The surface covered by the binder combined short helical stretches, the loops beside them and parts of several strands, presenting a mixture of aromatic, aliphatic and charged side chains. It belonged to a Phage-Barnase-EndoU-ColicinE5/D-RelE like nuclease 3 domain-containing protein, of which the sequence used may be a single domain. The binder was a nanobody (VHH). Every structure and binding outcome described here came from computation, and none from measurement.

Target sequence: MARQIAVITKKVITLLSLSCPINTPIYIGPSNEAHMKSSHPRDFANYYPHIGLILSQPDYVGVNHKDASIEYVREFKANNDYVKVAVRIAANNYFVRSLYVLNPNRVANFINKGTLKKFDE

Starting nanobody: QVQLQESGGGSVQAGGSLKLSCAASGRTSSIYLMGWFRQAPGQDREFVATISRSGITDYADSVKGRFTISRDNAKNTGYLQMNSLKPEDTAVYYCAAVRRGGVFIVSDVDYWGQGTQVTVSS

Co-folded model of the target and the binder:
């Protein structure tokens, strides 16, 4: 059964100019969990338990214009990891689609190009 | 079945420090995440900090740099060192534990402690 795990906050909507209502639910279901686990099993084991905080208090957010997903990035400094969670609309609901550690070179490029926006600014 | 016993709460002046402890007993081998939520009067429970059995930590932005979470897996005990305390840290602090496969959010918490009051006066 899918369950609500977070909301799309006013701050995210404002930063990314989204059209969804404030506090639109973000869901996760068994198929989403299975996909994330099979795609990036080590990243899933390490960071899936922290997904609530990644979604509520990210360091960066962005929109992937190729698939219209909302991307949340949180830095785990002790591990030197940036963890990305992608959220995508399906059947009128927002679902978590992916969770994995970003390549460090990609993080710098995304920030410099402005495709990732700082959450606290 | 798991029981969580909190200790270390109390009153302190702003700028002071407290250390919370959470001792787990029972079938503790199933616990993967330990940590704390807090609740001020009239507010929802809010995430504070969590630590996995493998040592991965995470902190709410409001406490990052001031609070440090740790655990002793041999003693099944988690610790929250709270430094540079502010009046806005005043709340009941609840120890929480999540089994493997779960996520550290209120609705996924498998075991709750009884809560311990932390009061920070100016």
């Amino acid at each position: 059964m899918a369950r609500q795990i977070a909301v799309i906050t006013k701050k995210v909507i404002t930063l990314l100019s989204l059209s969804c209502p404030i506090n639109t639910p973000i869901y996760i279901g068994p198929s989403n969990e299975a996909h994330m686990k099979s795609s990036h099993p080590r990243d899933f084991a390490n960071y899936y338990p922290h997904i609530g905080l990644i979604l509520s208090q990210p360091d960066y957010v962005g929109v992937n214009h190729k698939d219209a997903s909302i991307e949340y990035v949180r830095e785990f400094k002790a591990n030197n990891d940036y963890v990305k969670v992608a959220v995508r609309i399906a059947a009128n609901n927002y679902f978590v689609r992916s969770l994995y550690v970003l390549n460090p070179n990609r993080v710098a490029n995304f920030i410099n190009k402005g495709t990732l926006k700082k959450f606290d600014e | 079945q798991v029981q969580l016993q909190e200790s270390g709460g109390g009153s302190v002046q702003a700028g002071g420090s407290l250390k919370l402890s959470c001792a787990a007993s029972g079938r503790t081998s199933s616990i993967y995440l330990m940590g704390w939520f807090r609740q001020a009067p009239g507010q929802d429970r809010e995430f504070v900090a969590t630590i996995s059995r493998s040592g991965i930590t995470d902190y709410a932005d409001s406490v990052k740099g001031r609070f440090t979470i740790s655990r002793d897996n041999a003693k099944n005990t988690g610790y929250l060192q709270m430094n540079s305390l502010k009046p806005e840290d005043t709340a009941v602090y609840y120890c929480a534990a999540v089994r493997r496969g779960g996520v550290f959010i209120v609705s996924d918490v498998d075991y709750w402690g009884q809560g311990t009051q932390v009061t920070v006066s100016s």

Residues are numbered sequentially along each chain, not by an antibody convention. A script chose the mutations, all in the binder, and each design was built on and compared with the baseline, the best design up to that point.

## Design 1

Y32W+D58N+F104R+D108Y altered all three binding loops (CDRs). The starting nanobody had no reliably modelled position on the target, so the old residues had no assignable partners. These mutations were predicted to weaken binding. The position stayed uncertain, leaving no structural explanation.

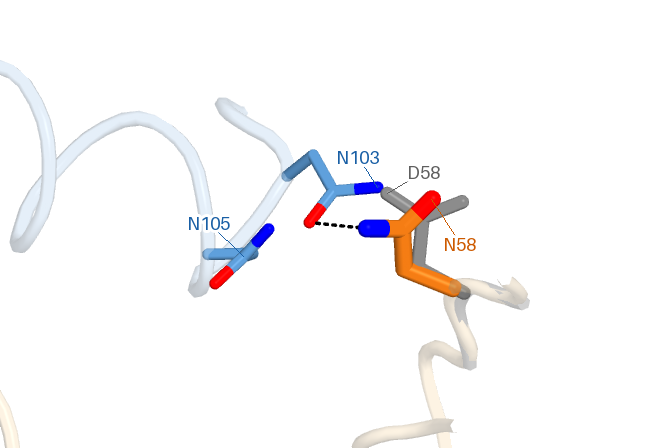
D58N near target Asn103 and Asn105, with the old binder laid onto the new pose (old side chain gray, new orange, target residues blue). The close-ups each come from a single predicted structure, whose polar contacts are dashed; the text goes by what most predictions agree on, which may be fewer bonds.

## Design 2

I56P+V103T+I105Y replaced three aliphatic residues in CDR2 and CDR3, again without known partners. Under these mutations, predicted affinity moved downward. No dependable interface emerged, and the three effects could not be separated.

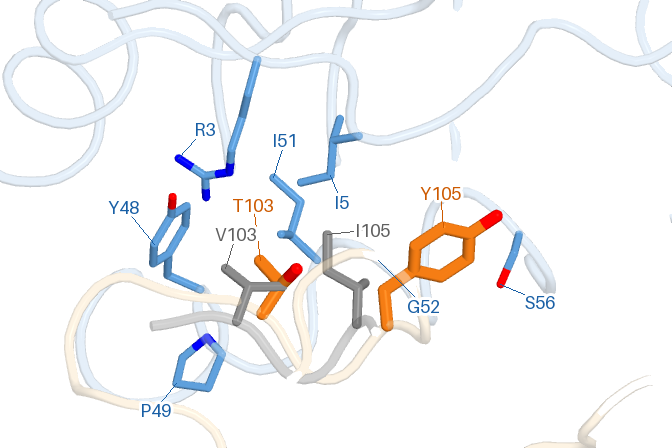
V103T and I105Y with target Arg3, Ile5, Tyr48, Pro49 and Ile51.

## Design 3

Y32S+I56V+V103I+D108F shrank two side chains, enlarged a third and exchanged an acid for an aromatic ring, all at positions with undefined contacts. The binder was now expected to bind less readily. Its placement remained too doubtful to suggest why.

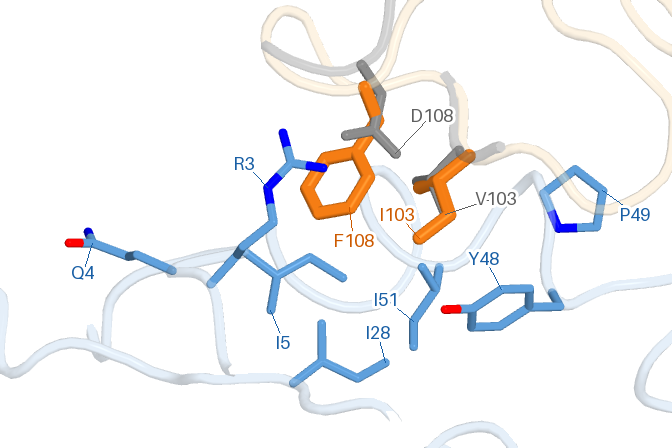
V103I and D108F with target Arg3, Ile5, Tyr48 and Ile51.

## Design 4

D58N alone removed a negative charge from CDR2, where Asp58 had no established partner. The mutation weakened predicted binding. There were still no trustworthy contacts, but since the amide kept nearly the same shape, the charge may have mattered.

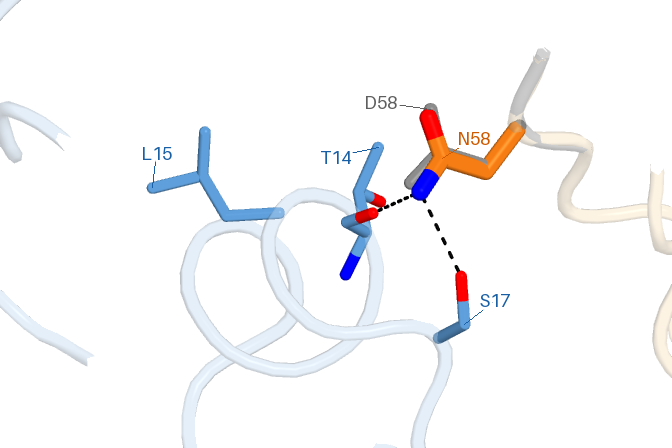
D58N near target Thr14, Leu15 and Ser17, with the old binder laid onto the new pose.

## Design 5

L33I moved the branch point of a CDR1 side chain whose contacts were unknown. Computed affinity rose, and this design became the baseline. The nanobody now adopted a credible pose, with Ile33 resting against target Pro49. Branching nearer the backbone may have stiffened the loop or better fitted the nonpolar proline ring.

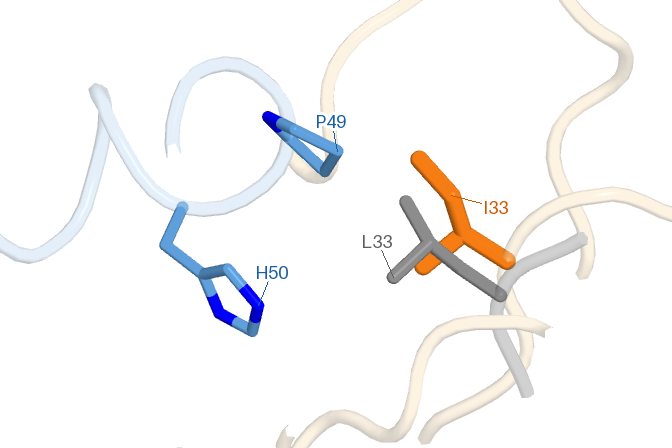
L33I with target Pro49 and His50.

## Design 6

Y59D put an acid in place of CDR2 Tyr59, whose backbone hydrogen-bonded to target Arg74. The binder was predicted to engage the target less readily, and the mutation was dropped. The pose became uncertain. Another negative charge close to the binder's Asp58 and Asp61 may have disturbed this segment.

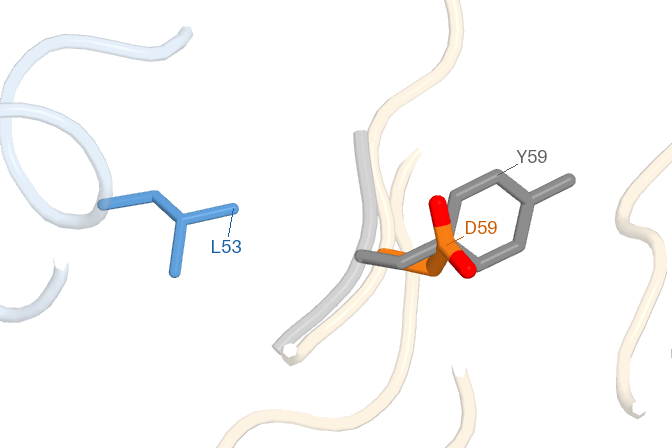
Y59D with target Leu53.

## Design 7

T50S removed a methyl group from CDR2 Thr50, which only grazed target His50. It was predicted to weaken binding greatly, and no reliable pose survived. So faint a contact did not explain the loss, although the threonine may have supported the binder's own structure.

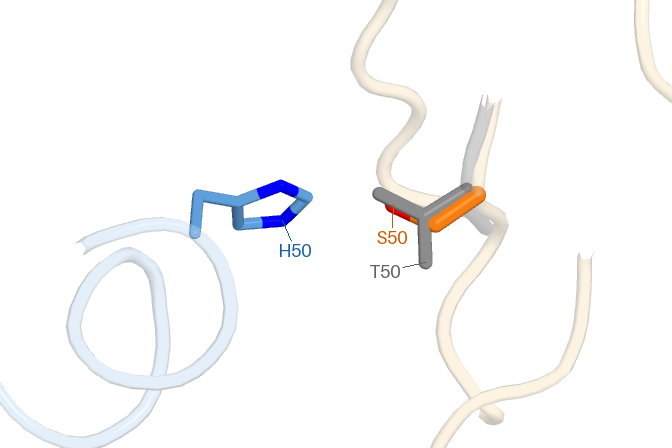
T50S with target His50, the variant laid onto the baseline pose.

## Design 8

V103D introduced a charge where CDR3 Val103 nestled against target Tyr48, Pro49 and Ile51. Under V103D, modelled affinity fell steeply, and the interface could no longer be defined. A carboxylate on this nonpolar patch would probably have shed its water without finding a compensating partner.

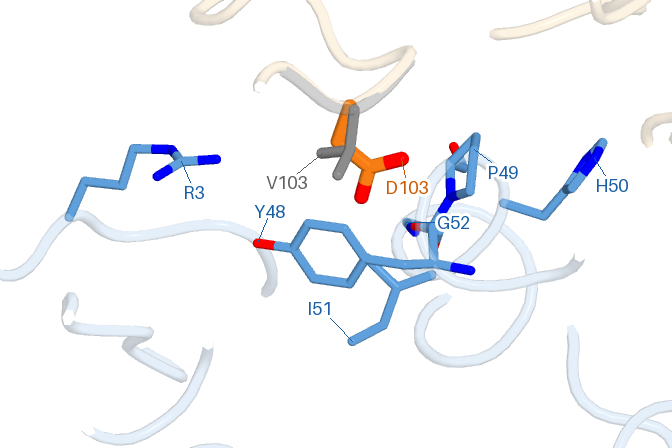
V103D with target Tyr48, Pro49 and Ile51, the variant laid onto the baseline pose.

## Design 9

Y59S gave a small, neutral side chain to the position where Tyr59 made its backbone hydrogen bond to target Arg74. The binder was now expected to bind more readily, and Y59S was carried forward. Ser59 kept the bond. The ring was apparently dispensable, though the unchanged contact did not account for the gain.

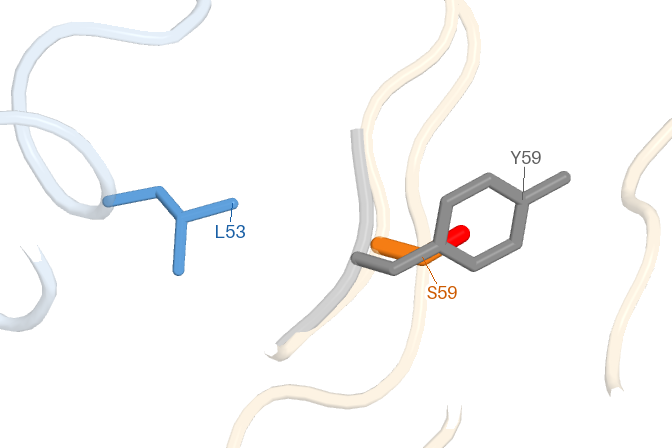
Y59S with target Leu53.

## Design 10

S107N enlarged CDR3 Ser107, which lightly brushed target Gln4. The mutation weakened predicted binding severely and left the pose unresolved. That marginal contact offered little explanation; the larger amide may have crowded or reshaped the loop.

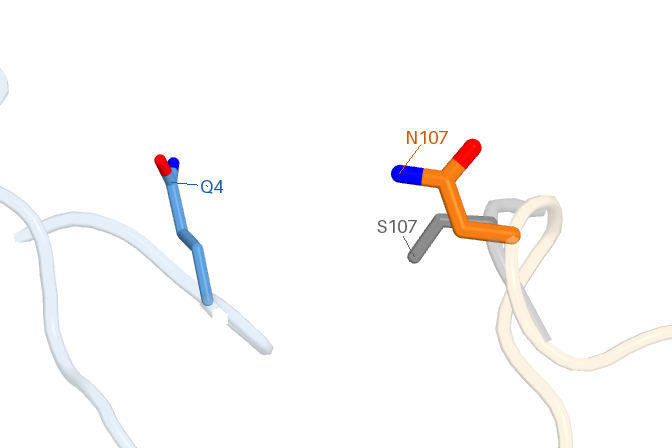
S107N with target Gln4.

## Design 11

D58T+S59R+V103R+F104V altered two contact regions. In CDR2, Asp58 lay against target Leu53 and Phe76 and formed a salt bridge with target Arg74, to which the Ser59 backbone also bonded. In CDR3, Val103 covered target Tyr48, Pro49 and Ile51, while Phe104 shared a backbone-to-backbone hydrogen bond with that proline.

Computed affinity dropped sharply, and no credible pose remained. The removed acid, an arginine near target Arg74 and a charge on the nonpolar patch were all plausible causes, but could not be distinguished.

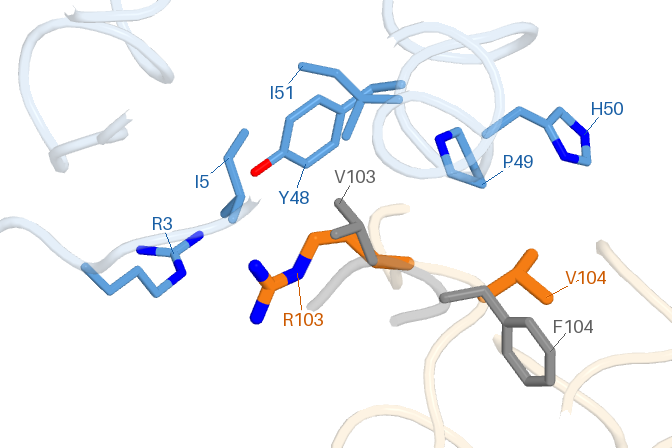
V103R and F104V with target Ile5, Tyr48, Pro49 and Ile51.

## Design 12

Y32F+T50S+S52A+D58T changed Tyr32 and Ser52, both lying against target Pro49; Thr50, at the fringe of target His50; and Asp58, the partner of target Leu53, Phe76 and Arg74. The binder was predicted to bind far less readily, and its placement became doubtful. T50S had done as much alone, so little could be inferred about the other mutations.

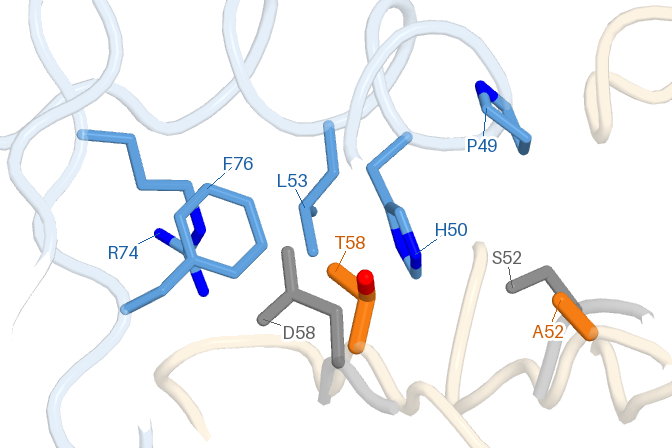
D58T and S52A with target Pro49, His50, Leu53, Arg74 and Phe76, the variant laid onto the baseline pose.

## Design 13

I105M substituted a longer, unbranched side chain for CDR3 Ile105, which leaned on target Ile5. It was predicted to weaken binding. Met105 still met Ile5 and also reached target Gly52, but the extra contact perhaps failed to repay the cost of ordering a flexible chain.

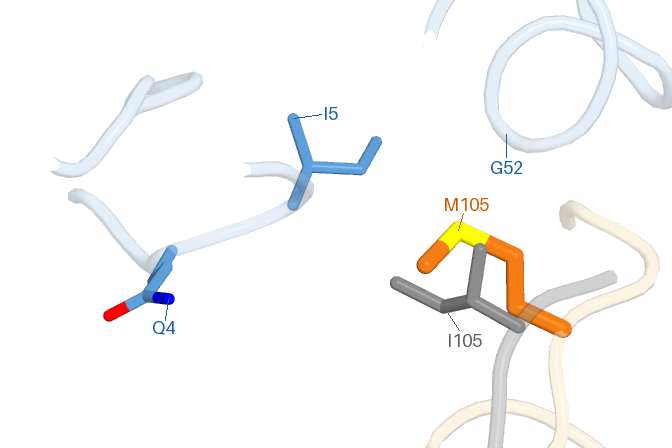
I105M with target Gln4, Ile5 and Gly52.

## Design 14

In S52V+I56L+S59T+D108Y, all four old residues had partners. Ser52 rested on target Pro49, and Ile56 lay across target Asn46, Tyr47 and His50, bonding to the histidine through its backbone. The Ser59 backbone bonded to target Arg74, and Asp108 formed a salt bridge with target Arg3.

Modelled affinity moved far downward, and the pose was no longer dependable. Tyrosine could not preserve the salt bridge, but the reshaped CDR2 side chains might equally have been responsible.

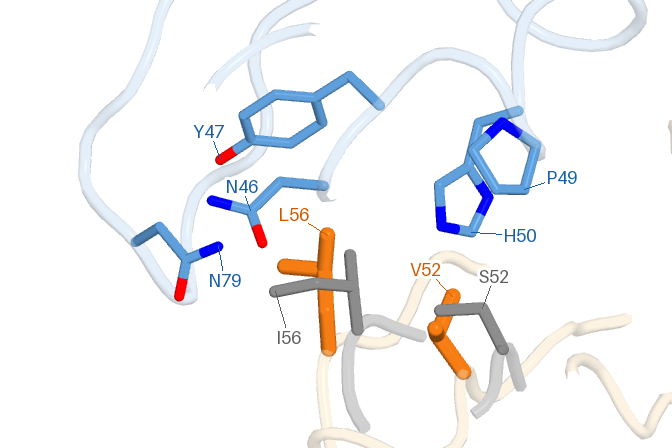
I56L and S52V with target Asn46, Tyr47, Pro49 and His50.

## Design 15

G101N added a side chain to CDR3 Gly101, which skimmed target Arg3 and Glu33. The binder was now expected to bind more readily, and this became the baseline. Asn101 made the same faint contacts, which left the improvement unexplained.

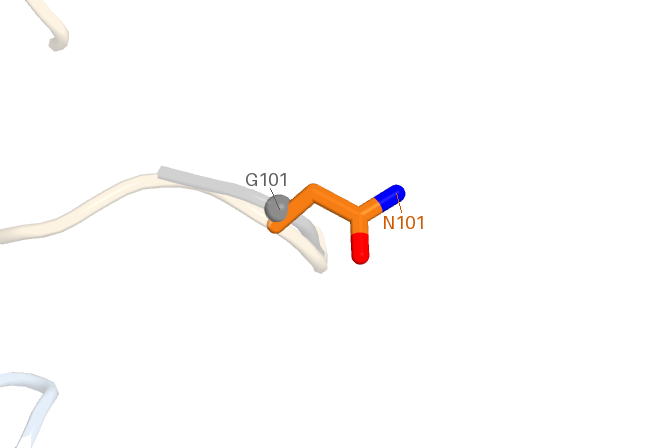
G101N, with no target residue close enough to be drawn.

## Design 16

Y32D+S54N+T57Y replaced CDR1 Tyr32, which sat against target Pro49, and two peripheral CDR2 residues: Ser54 near target Asn46, and Thr57 near target His50 and Phe76. The combination strengthened predicted binding and was retained.

Asn54 now hydrogen-bonded to target Asn46 and Tyr57 packed against target Ala78, while Asp32 scarcely reached Pro49. The binder's Ser52 exchanged its packing on Pro49 for a hydrogen bond to target His50, which lost both its bond to the Ile56 backbone and its packing with Asp58. The longer reach of the new CDR2 side chains may have outweighed these losses, although no mutation was tested alone.

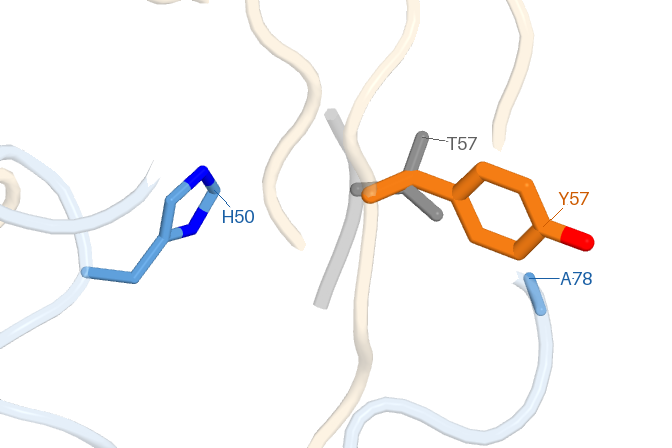
T57Y with target His50 and Ala78.

## Design 17

S29F+R100T+N101G+V103I included a return to glycine at position 101. Ser29 in CDR1 and Arg100 in CDR3 had no persistent partners, Asn101 grazed target Glu33, Lys37 and Tyr48, and Val103 packed against target Tyr48 and Ile51. Under these mutations, predicted affinity moved upward, giving a new baseline.

Phe29 and Thr100 made no lasting target contact, Gly101 just brushed Tyr48, and Ile103 kept the valine's partners. Isoleucine may have filled the patch better, but V103I had also appeared in the less favorable design 3 and could not be credited individually.

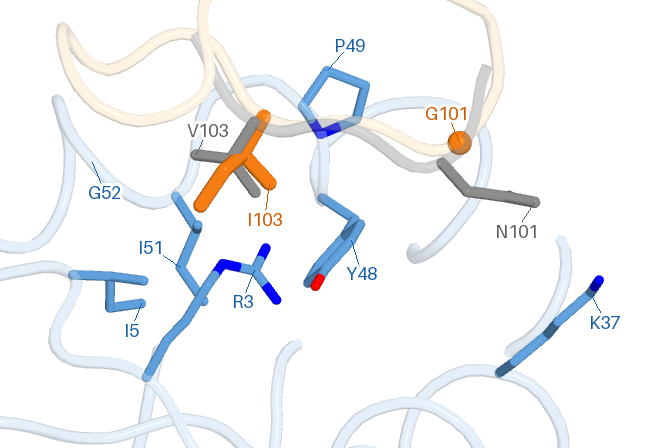
V103I and N101G with target Lys37, Tyr48, Pro49 and Ile51.

## Design 18

I56S+I103F+F104M+I105L changed Ile56, which covered target Asn46, Tyr47 and His50, and three consecutive CDR3 residues. Of these, Ile103 met target Tyr48 and Ile51, Phe104 bonded backbone to backbone with target Pro49, and Ile105 met target Ile5. The binder was expected to bind much less readily, and no convincing pose remained. Reduced packing at position 56 or altered shapes in CDR3 could each have contributed.

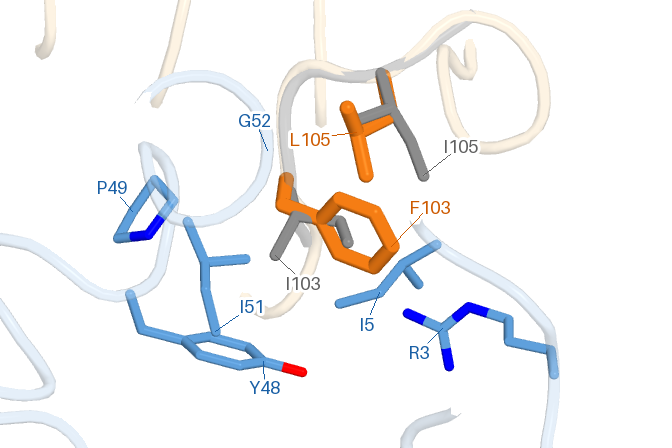
I103F and I105L with target Ile5, Tyr48, Pro49 and Ile51, the variant laid onto the baseline pose.

## Preferences of the target surface

Design 17 was the best overall, with a confidently modelled interface and far stronger predicted binding than the start. It carried S29F+Y32D+L33I+S54N+T57Y+Y59S+R100T+V103I.

Final nanobody: QVQLQESGGGSVQAGGSLKLSCAASGRTFSIDIMGWFRQAPGQDREFVATISRNGIYDSADSVKGRFTISRDNAKNTGYLQMNSLKPEDTAVYYCAAVRTGGIFIVSDVDYWGQGTQVTVSS

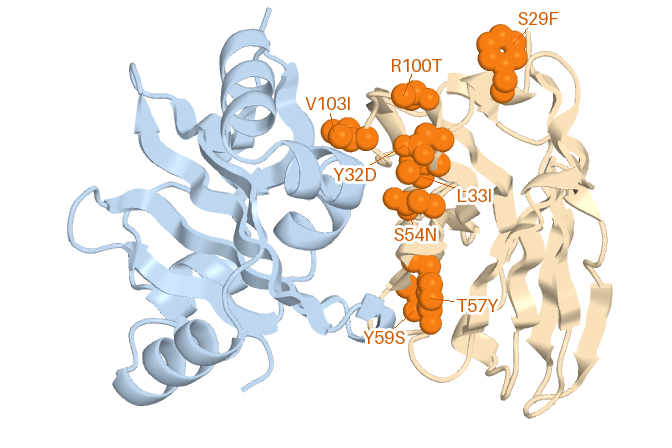
The final complex, with the target pale blue, the binder pale orange and side chains differing from the start shown as orange spheres.

The predictions favored branched aliphatic side chains around the target's Tyr48–Ile51 segment and Ile5: isoleucine at binder position 33 against Pro49, valine or isoleucine at 103 against Tyr48 and Ile51, and isoleucine at 105 against Ile5. Binder Phe104 secured Pro49 through its backbone, while Ile56 covered target Asn46, Tyr47 and His50.

Acids answered the target's arginines, with binder Asp58 and framework Asp61 pairing with Arg74, and Asp108 with Arg3. A small, neutral serine was preferred at binder position 59, whose backbone also held Arg74. Although never tested singly, binder Ser52 and Asn54 supplied hydrogen bonds to target His50 and Asn46, Tyr57 covered target Ala78, and framework Phe47 met target Leu53. Framework Lys64 left a like charge near target Arg74.

Among single mutations, the predictions disfavored an acid at binder position 59 or 103, neutralizing Asp58, methionine at 105, and even modest changes to Thr50 and Ser107, whose light contacts understated their apparent importance.